Mutating a nanobody against pyrimidine/purine nucleoside phosphorylase

The target is pyrimidine/purine nucleoside phosphorylase from Enterobacteriaceae.

Target sequence: MSELFEFDSTHIFFDGKVVLRDFYQNKTKVTMGFMATGEFKWLADKTERFIILSGCAYFILGDDIFSALKNSEITIPEGTVFTVKVSEPIDYRCYYG

Starting nanobody, numbered sequentially along the chain: QVQLVESGGGSVQAGGSLRLSCAASGVTSSIKRMGWFRQAPGKQREFVAAILISSGKTYYADSVKGRFTITRDNAKNTMYLQMDSLKPEDTAVYYCNAFLYRPYQGLLEYWGQGTQVTVSS

Co-folded model of the target and the binder:
Amino acid sequence: MSELFEFDSTHIFFDGKVVLRDFYQNKTKVTMGFMATGEFKWLADKTERFIILSGCAYFILGDDIFSALKNSEITIPEGTVFTVKVSEPIDYRCYYG
Amino acid sequence: QVQLVESGGGSVQAGGSLRLSCAASGVTSSIKRMGWFRQAPGKQREFVAAILISSGKTYYADSVKGRFTITRDNAKNTMYLQMDSLKPEDTAVYYCNAFLYRPYQGLLEYWGQGTQVTVSS
């Protein structure tokens, strides 16, 4: 039987195409996120570490492009404006700091 | 809405200095990053410098490191770019830029109208 958990907040972005659910684990913010097919621009206010659980996307950081599939880990440095191009909807965890 | 207004542009001889200002107005409490881009004639707009609002951390393009300094006055919602040791290659229109998040819309990007900087030999 799975344990019930509560989110601290839910954010819906990009006209409903992206849903983020934030909670704290050991006082560290964690996001469980979903991005539909599309192209989404982000700002990393803190260093972000993405762990892809399913789907397929490209992470674009300036001139650098990183492909992301199940179990990929992508680190986005603090202050970076980056784009996620999603070809197959992704589920992911994101850690901060 | 957020509005960005640049000032401080002008003409200067190589080796000189200029200080650009960007005043932000409107709903500014949601701004996460402010910065400067520039565009020379016939070239793509390029990143110059940025400052994160939350941490105050600054970022610079390699071409301007050591010569340009970005700062922010939180009380006035104003960002500055101090440009020292100017070169003819720095000639461009300089644009103030800001990123913020809005519910449902996501990350939004705002631009000023631009201010001309001309560096002559």

All structures and outcomes here are computed predictions, not laboratory measurements.

Round 1. With the starting nanobody as the reference, what does P103G do in CDR3? Result: a predicted loss. Pro103 only grazes the target's Ile12, and glycine only grazes its Phe13, but the binder's neighboring Tyr104 loses a backbone hydrogen bond to Ile12. The rigid proline may hold the loop in shape for that pairing.

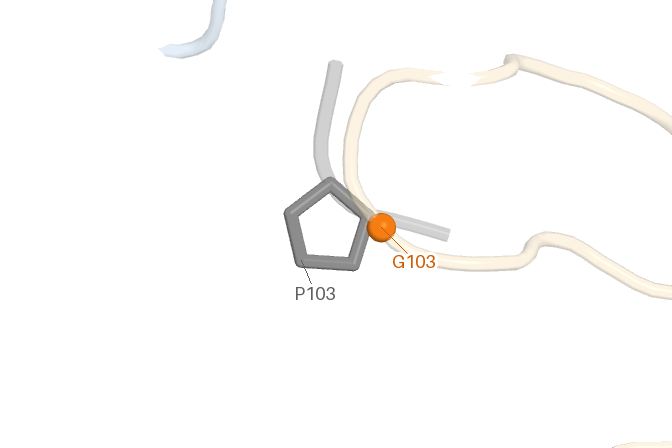
P103G, with the old side chain gray and the new orange; target residues, blue in the close-ups, are too distant to be drawn here. Dashes in these pictures mark polar contacts in a single prediction; the description keeps to bonds found in a majority of the models.

Round 2. How does S54R fare in CDR2? Result: it is predicted to boost binding and becomes the reference. Serine offers a hydrogen bond to the target's Asp45. Arginine forms salt bridges with the target's Asp45 and Glu78, bonds to the Asp45 backbone, and lies against Asp45 and Lys46. A long, positive side chain appears to suit these two acidic loop residues.

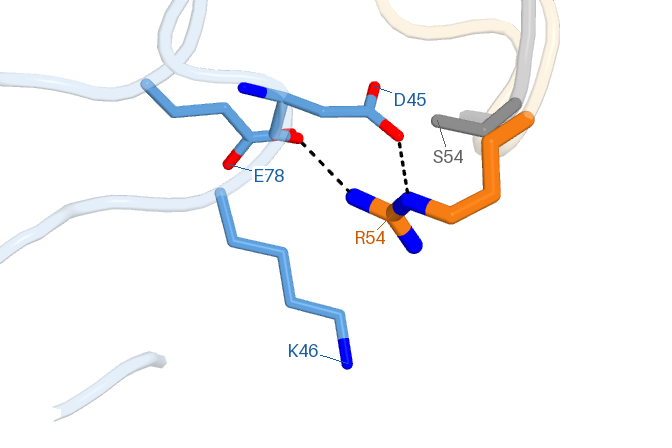
S54R beside the target's Asp45, Lys46 and Glu78.

Round 3. What happens when R54S/F99Y changes CDR2 and CDR3 together? Result: the pair is inferior by the score. Ser54 gives up both salt bridges, while Tyr99 rests on the target's Val81 as phenylalanine does. The missing charge is a plausible cause, though this round cannot separate the mutations.

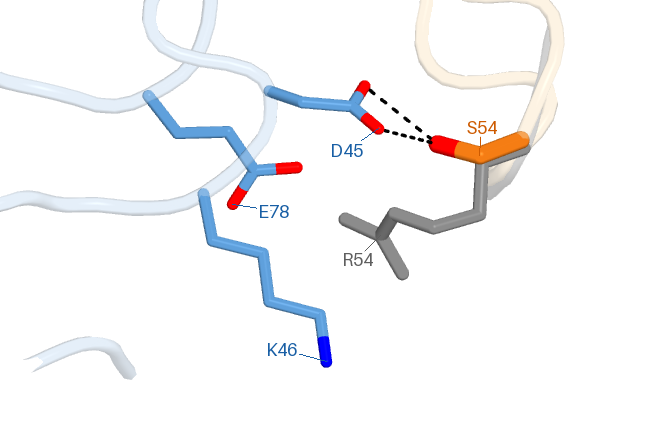
R54S near the target's Asp45, Lys46 and Glu78.

Round 4. What about L52Q/Y104N, in the same two loops? Result: a large predicted loss. In the reference, Leu52 sits against the target's Glu78 and Gly79. Tyr104 pairs its backbone with the target's Ile12, Phe14 and Asp15 and also touches Gly16. The mutant cannot be placed reliably on the target, so its contacts are unknown.

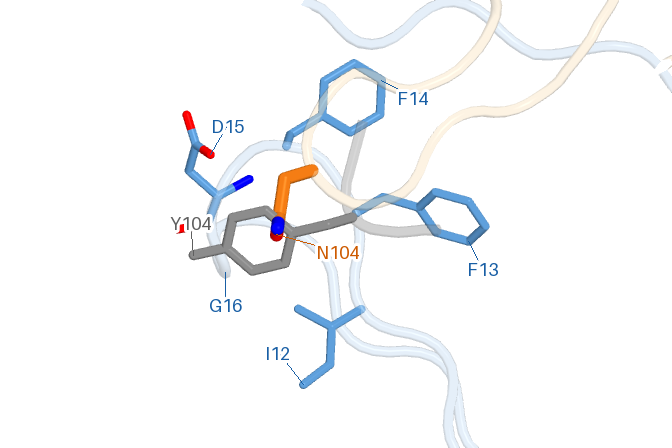
Y104N with the target's Ile12, Phe13, Phe14, Asp15 and Gly16.

Round 5. How does CDR2 respond to K57P? Result: the mutation is predicted to diminish binding sharply. Lysine and proline both merely brush the target's Glu78. The binder's Tyr59 gains a hydrogen bond to Glu78, but its Arg54 loses the backbone bond to Asp45 and its close fit against Asp45 and Lys46. Proline restricts the backbone and may distort the loop.

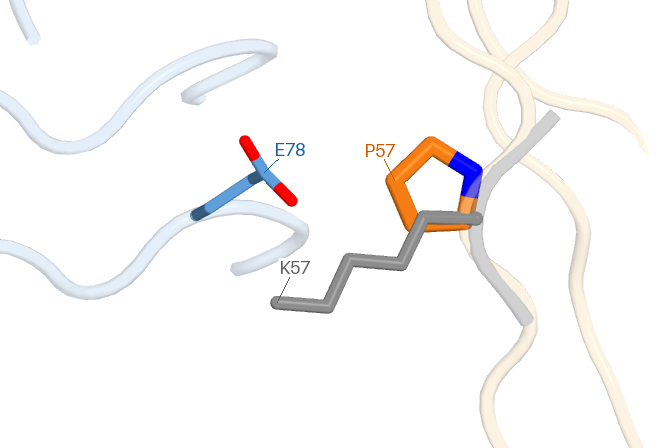
K57P next to the target's Glu78.

Round 6. Where does S55N/L107F leave the design? Result: it is inferior by the score. Asn55 gains a hydrogen bond to the target's Glu78, and the binder's Lys57 a salt bridge there. In CDR3, however, Phe107 keeps the target's Trp42 and Leu43 while losing leucine's contact with Lys41. The binder's Tyr101 also loses its Trp42 contact and its bond to the Leu43 backbone. Crowding by the new ring is possible, but neither mutation is tested alone.

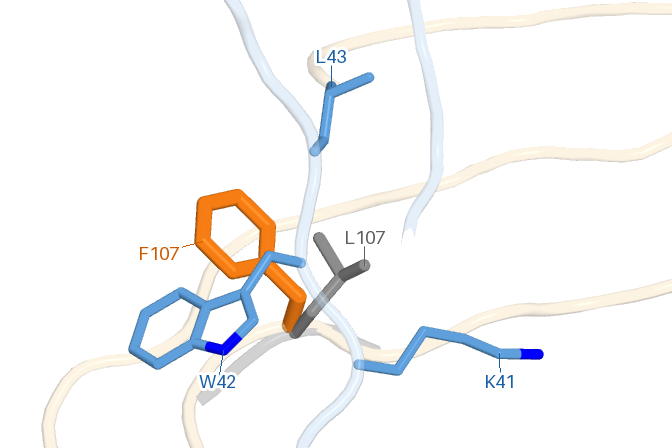
L107F against the target's Lys41, Trp42 and Leu43.

Round 7. What does R33Y do in CDR1? Result: a predicted loss. Arg33 leans on the target's Leu43 and hydrogen-bonds to the backbone of its Gly79. Tyrosine keeps Leu43 and adds the target's Val81, but drops the bond. That bond seems worth more than the extra nonpolar contact, even with a new salt bridge from the binder's Lys57 to Glu78.

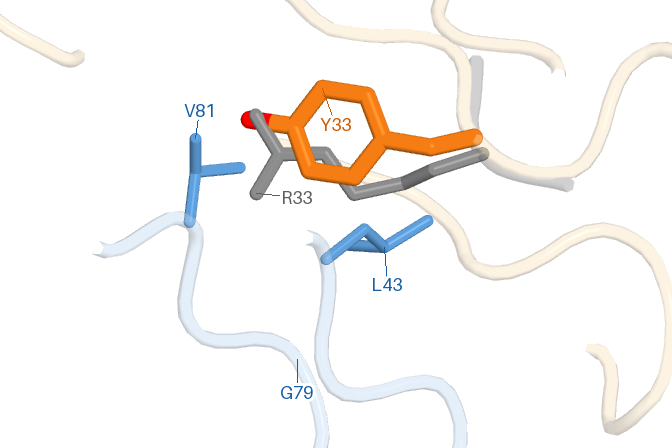
R33Y among the target's Leu43, Gly79 and Val81.

Round 8. How does L52Q behave alone? Result: it is superior by the score and becomes the reference. Glutamine keeps leucine's contacts with the target's Glu78 and Gly79 and adds a hydrogen bond to the target's Ala44 backbone, perhaps thanks to its longer reach. This points to Y104N as the likely source of the loss in round 4.

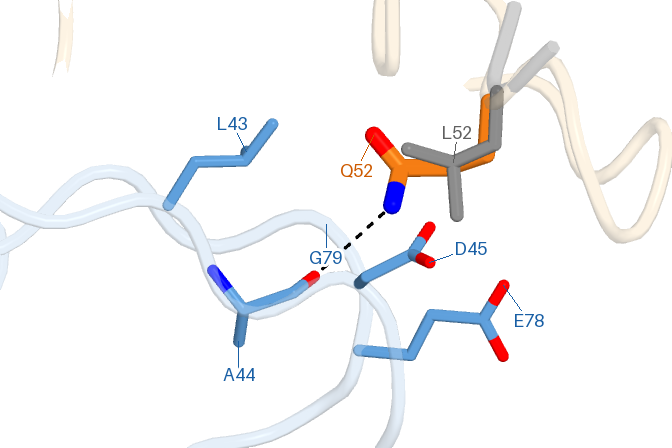
L52Q with the target's Leu43, Ala44, Asp45, Glu78 and Gly79.

Round 9. And R54S by itself? Result: it is predicted to diminish binding. Serine bonds to the target's Asp45, and the binder's Gln52 picks up the Asp45 backbone, but both salt bridges disappear. Arginine's attraction to the two acids apparently outweighs its nearness to the target's positive Lys46.

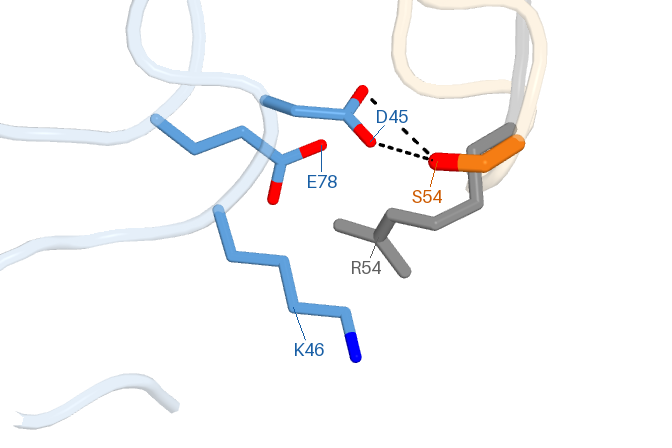
R54S shown with the target's Asp45, Lys46 and Glu78.

Round 10. What comes of Q52M/Q105V? Result: a predicted gain, and the pair is carried forward as the reference. Met52 gives up the bond to the target's Ala44 but nestles against its Leu43, Asp45, Glu78 and Gly79. In CDR3, Gln105 only skims the target's Phe13 and Phe14, whereas Val105 forms a backbone hydrogen bond with Phe14. Methionine's flexible chain may fill the space better, and valine favors an extended backbone; either or both could be responsible.

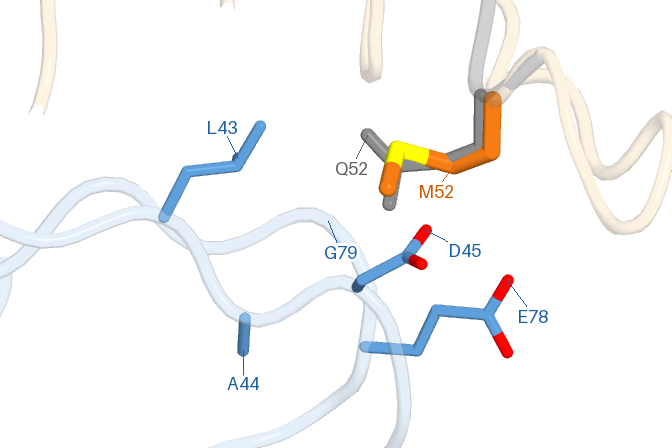
Q52M amid the target's Leu43, Ala44, Asp45, Glu78 and Gly79.

Round 11. What is the effect of Y101D in CDR3? Result: the design is far inferior by the score. Tyr101 lies against the target's Phe13 and Trp42 and bonds to its Leu43 backbone. Aspartate retains only a faint touch on Phe13. A short, charged side chain is probably a poor match for this aromatic patch.

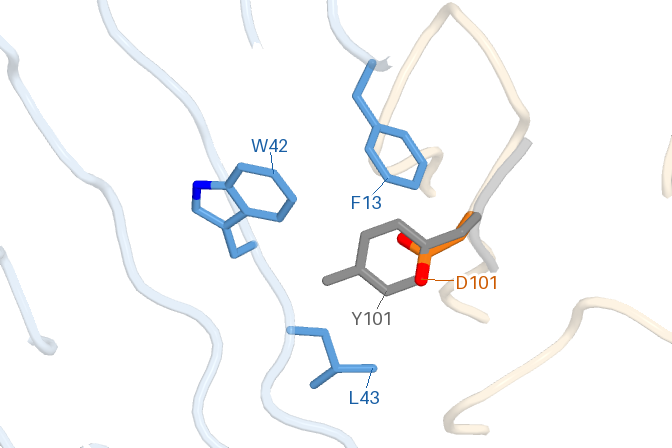
Y101D facing the target's Phe13, Trp42 and Leu43.

Round 12. How does R33K compare with the reference? Result: a predicted tie, so Arg33 stays. Lysine reproduces both the contact with the target's Leu43 and the bond to its Gly79 backbone. Either long, positive side chain seems able to do this job.

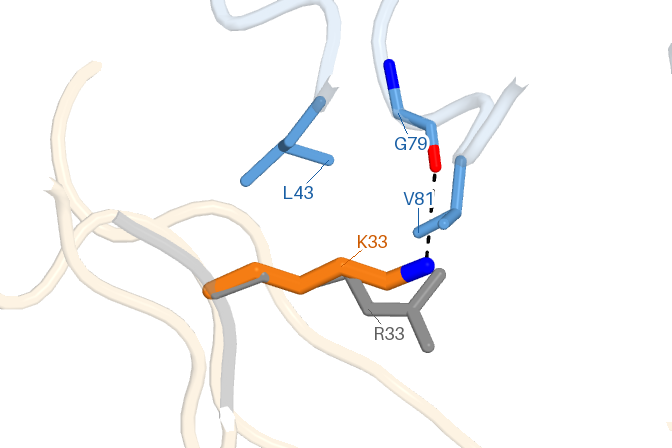
R33K beside the target's Leu43, Gly79 and Val81.

Round 13. What follows from R102N in CDR3? Result: a large predicted loss. Arg102 has only a glancing contact with the target's Phe13, yet the asparagine variant yields no trustworthy bound structure. The contacts do not explain this outcome.

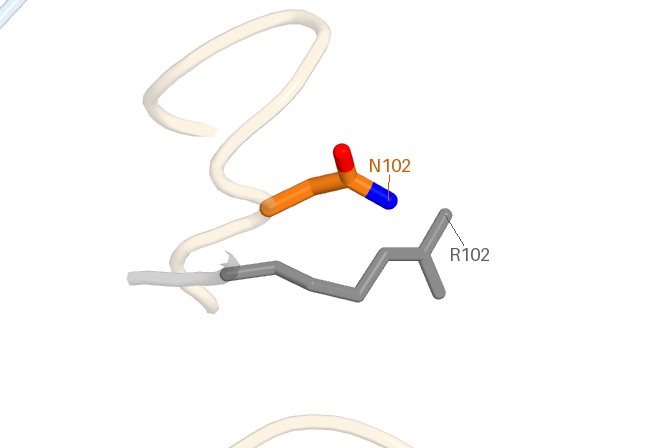
R102N, with no target residue near enough to be drawn.

Round 14. How does R33T/Y59L perform across CDR1 and CDR2? Result: the pair is predicted to diminish binding. Thr33 still touches the target's Leu43 and Leu59 its Gly79, but their predecessors' hydrogen bonds to the Gly79 and Glu78 backbones are gone. New contacts, including a salt bridge from the binder's Lys32 to the target's Asp45, apparently cannot compensate. Each mutation's share is unknown.

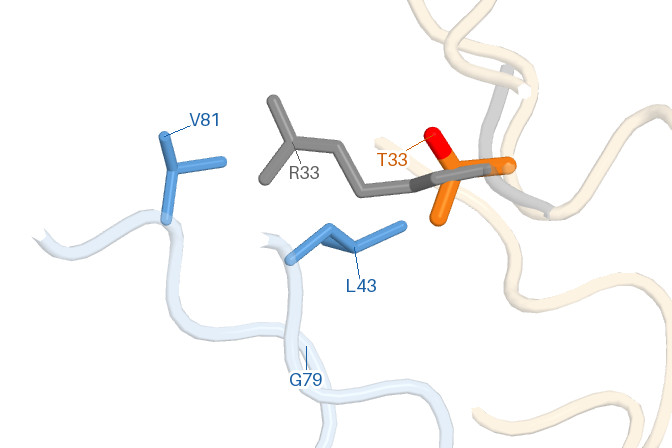
R33T near the target's Leu43, Gly79 and Val81.

Round 15. What does L107Y bring? Result: it is far inferior by the score. Tyr107 loses the target's Lys41, keeps its Trp42 and Leu43, and bonds to the Leu43 backbone. The binder's Tyr101 loses that same bond and its Trp42 contact, just as in round 6. A ring at 107 therefore seems to displace Tyr101, whereas leucine fits alongside it.

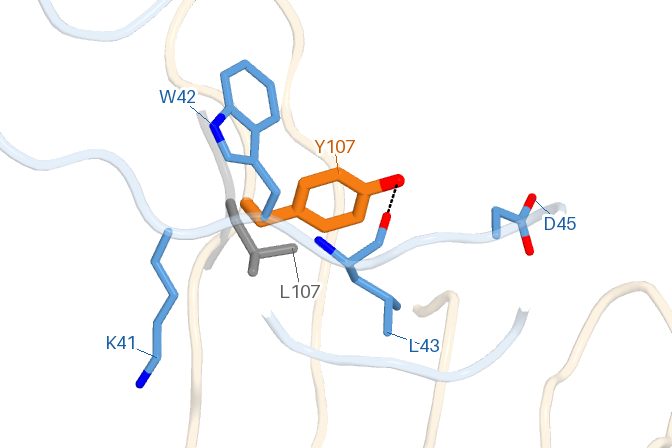
L107Y with the target's Lys41, Trp42, Leu43 and Asp45.

Round 16. What does F99V do in CDR3? Result: it is predicted to diminish binding substantially. Phe99 in the reference spans the target's Leu43 and Val81, while valine reaches only Leu43. The binder's Tyr59 also loses contact with the target's Gly79. Valine is nonpolar too, but seems too small to cover this surface.

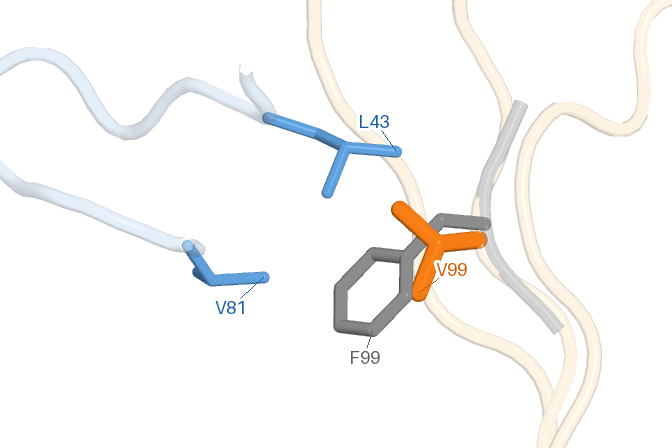
F99V over the target's Leu43 and Val81.

The best design is the reference from round 10. It carries L52M/S54R/Q105V relative to the start and is far superior to it by the score, with a confidently predicted interface.

Final sequence: QVQLVESGGGSVQAGGSLRLSCAASGVTSSIKRMGWFRQAPGKQREFVAAIMIRSGKTYYADSVKGRFTITRDNAKNTMYLQMDSLKPEDTAVYYCNAFLYRPYVGLLEYWGQGTQVTVSS

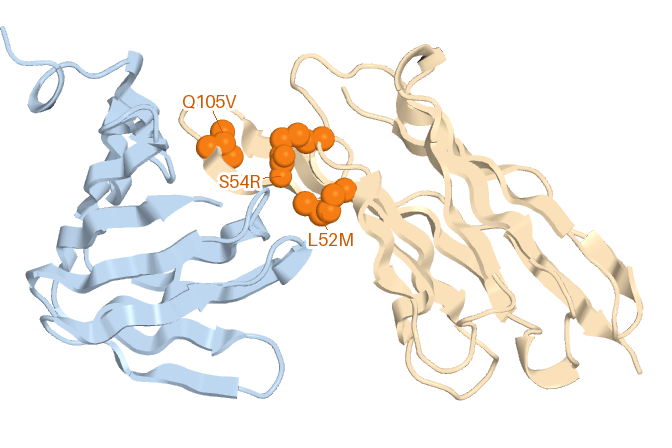
The final complex, with the target pale blue, the binder pale orange and the side chains that differ from the start as orange spheres.

What does this target want from a binder? Along its strands, the predictions favor aromatic side chains at binder positions 99 and 101: phenylalanine across the target's Leu43 and Val81, and tyrosine against its Phe13 and Trp42. Leucine suits position 107 beside them, and the binder's Glu109, never varied, pairs with the target's Lys41. The binder's Tyr104 and Val105 supply backbone hydrogen bonds to the target stretch from Ile12 to Asp15.

Around the target's Asp45, Glu78 and Gly79, the predictions favor arginine at binder position 54 to bridge the acids and a long, flexible residue at 52, either glutamine or methionine (tested only with Val105). They also favor hydrogen bonds to the target's backbone from arginine or lysine at 33 and probably tyrosine at 59.

The predictions argue against a ring at 33 or 107, valine at 99, aspartate at 101 and probably asparagine at 104. They also disfavor proline at 57, asparagine at 102 and glycine at 103, where residues that hardly meet the target may still shape the loops that do.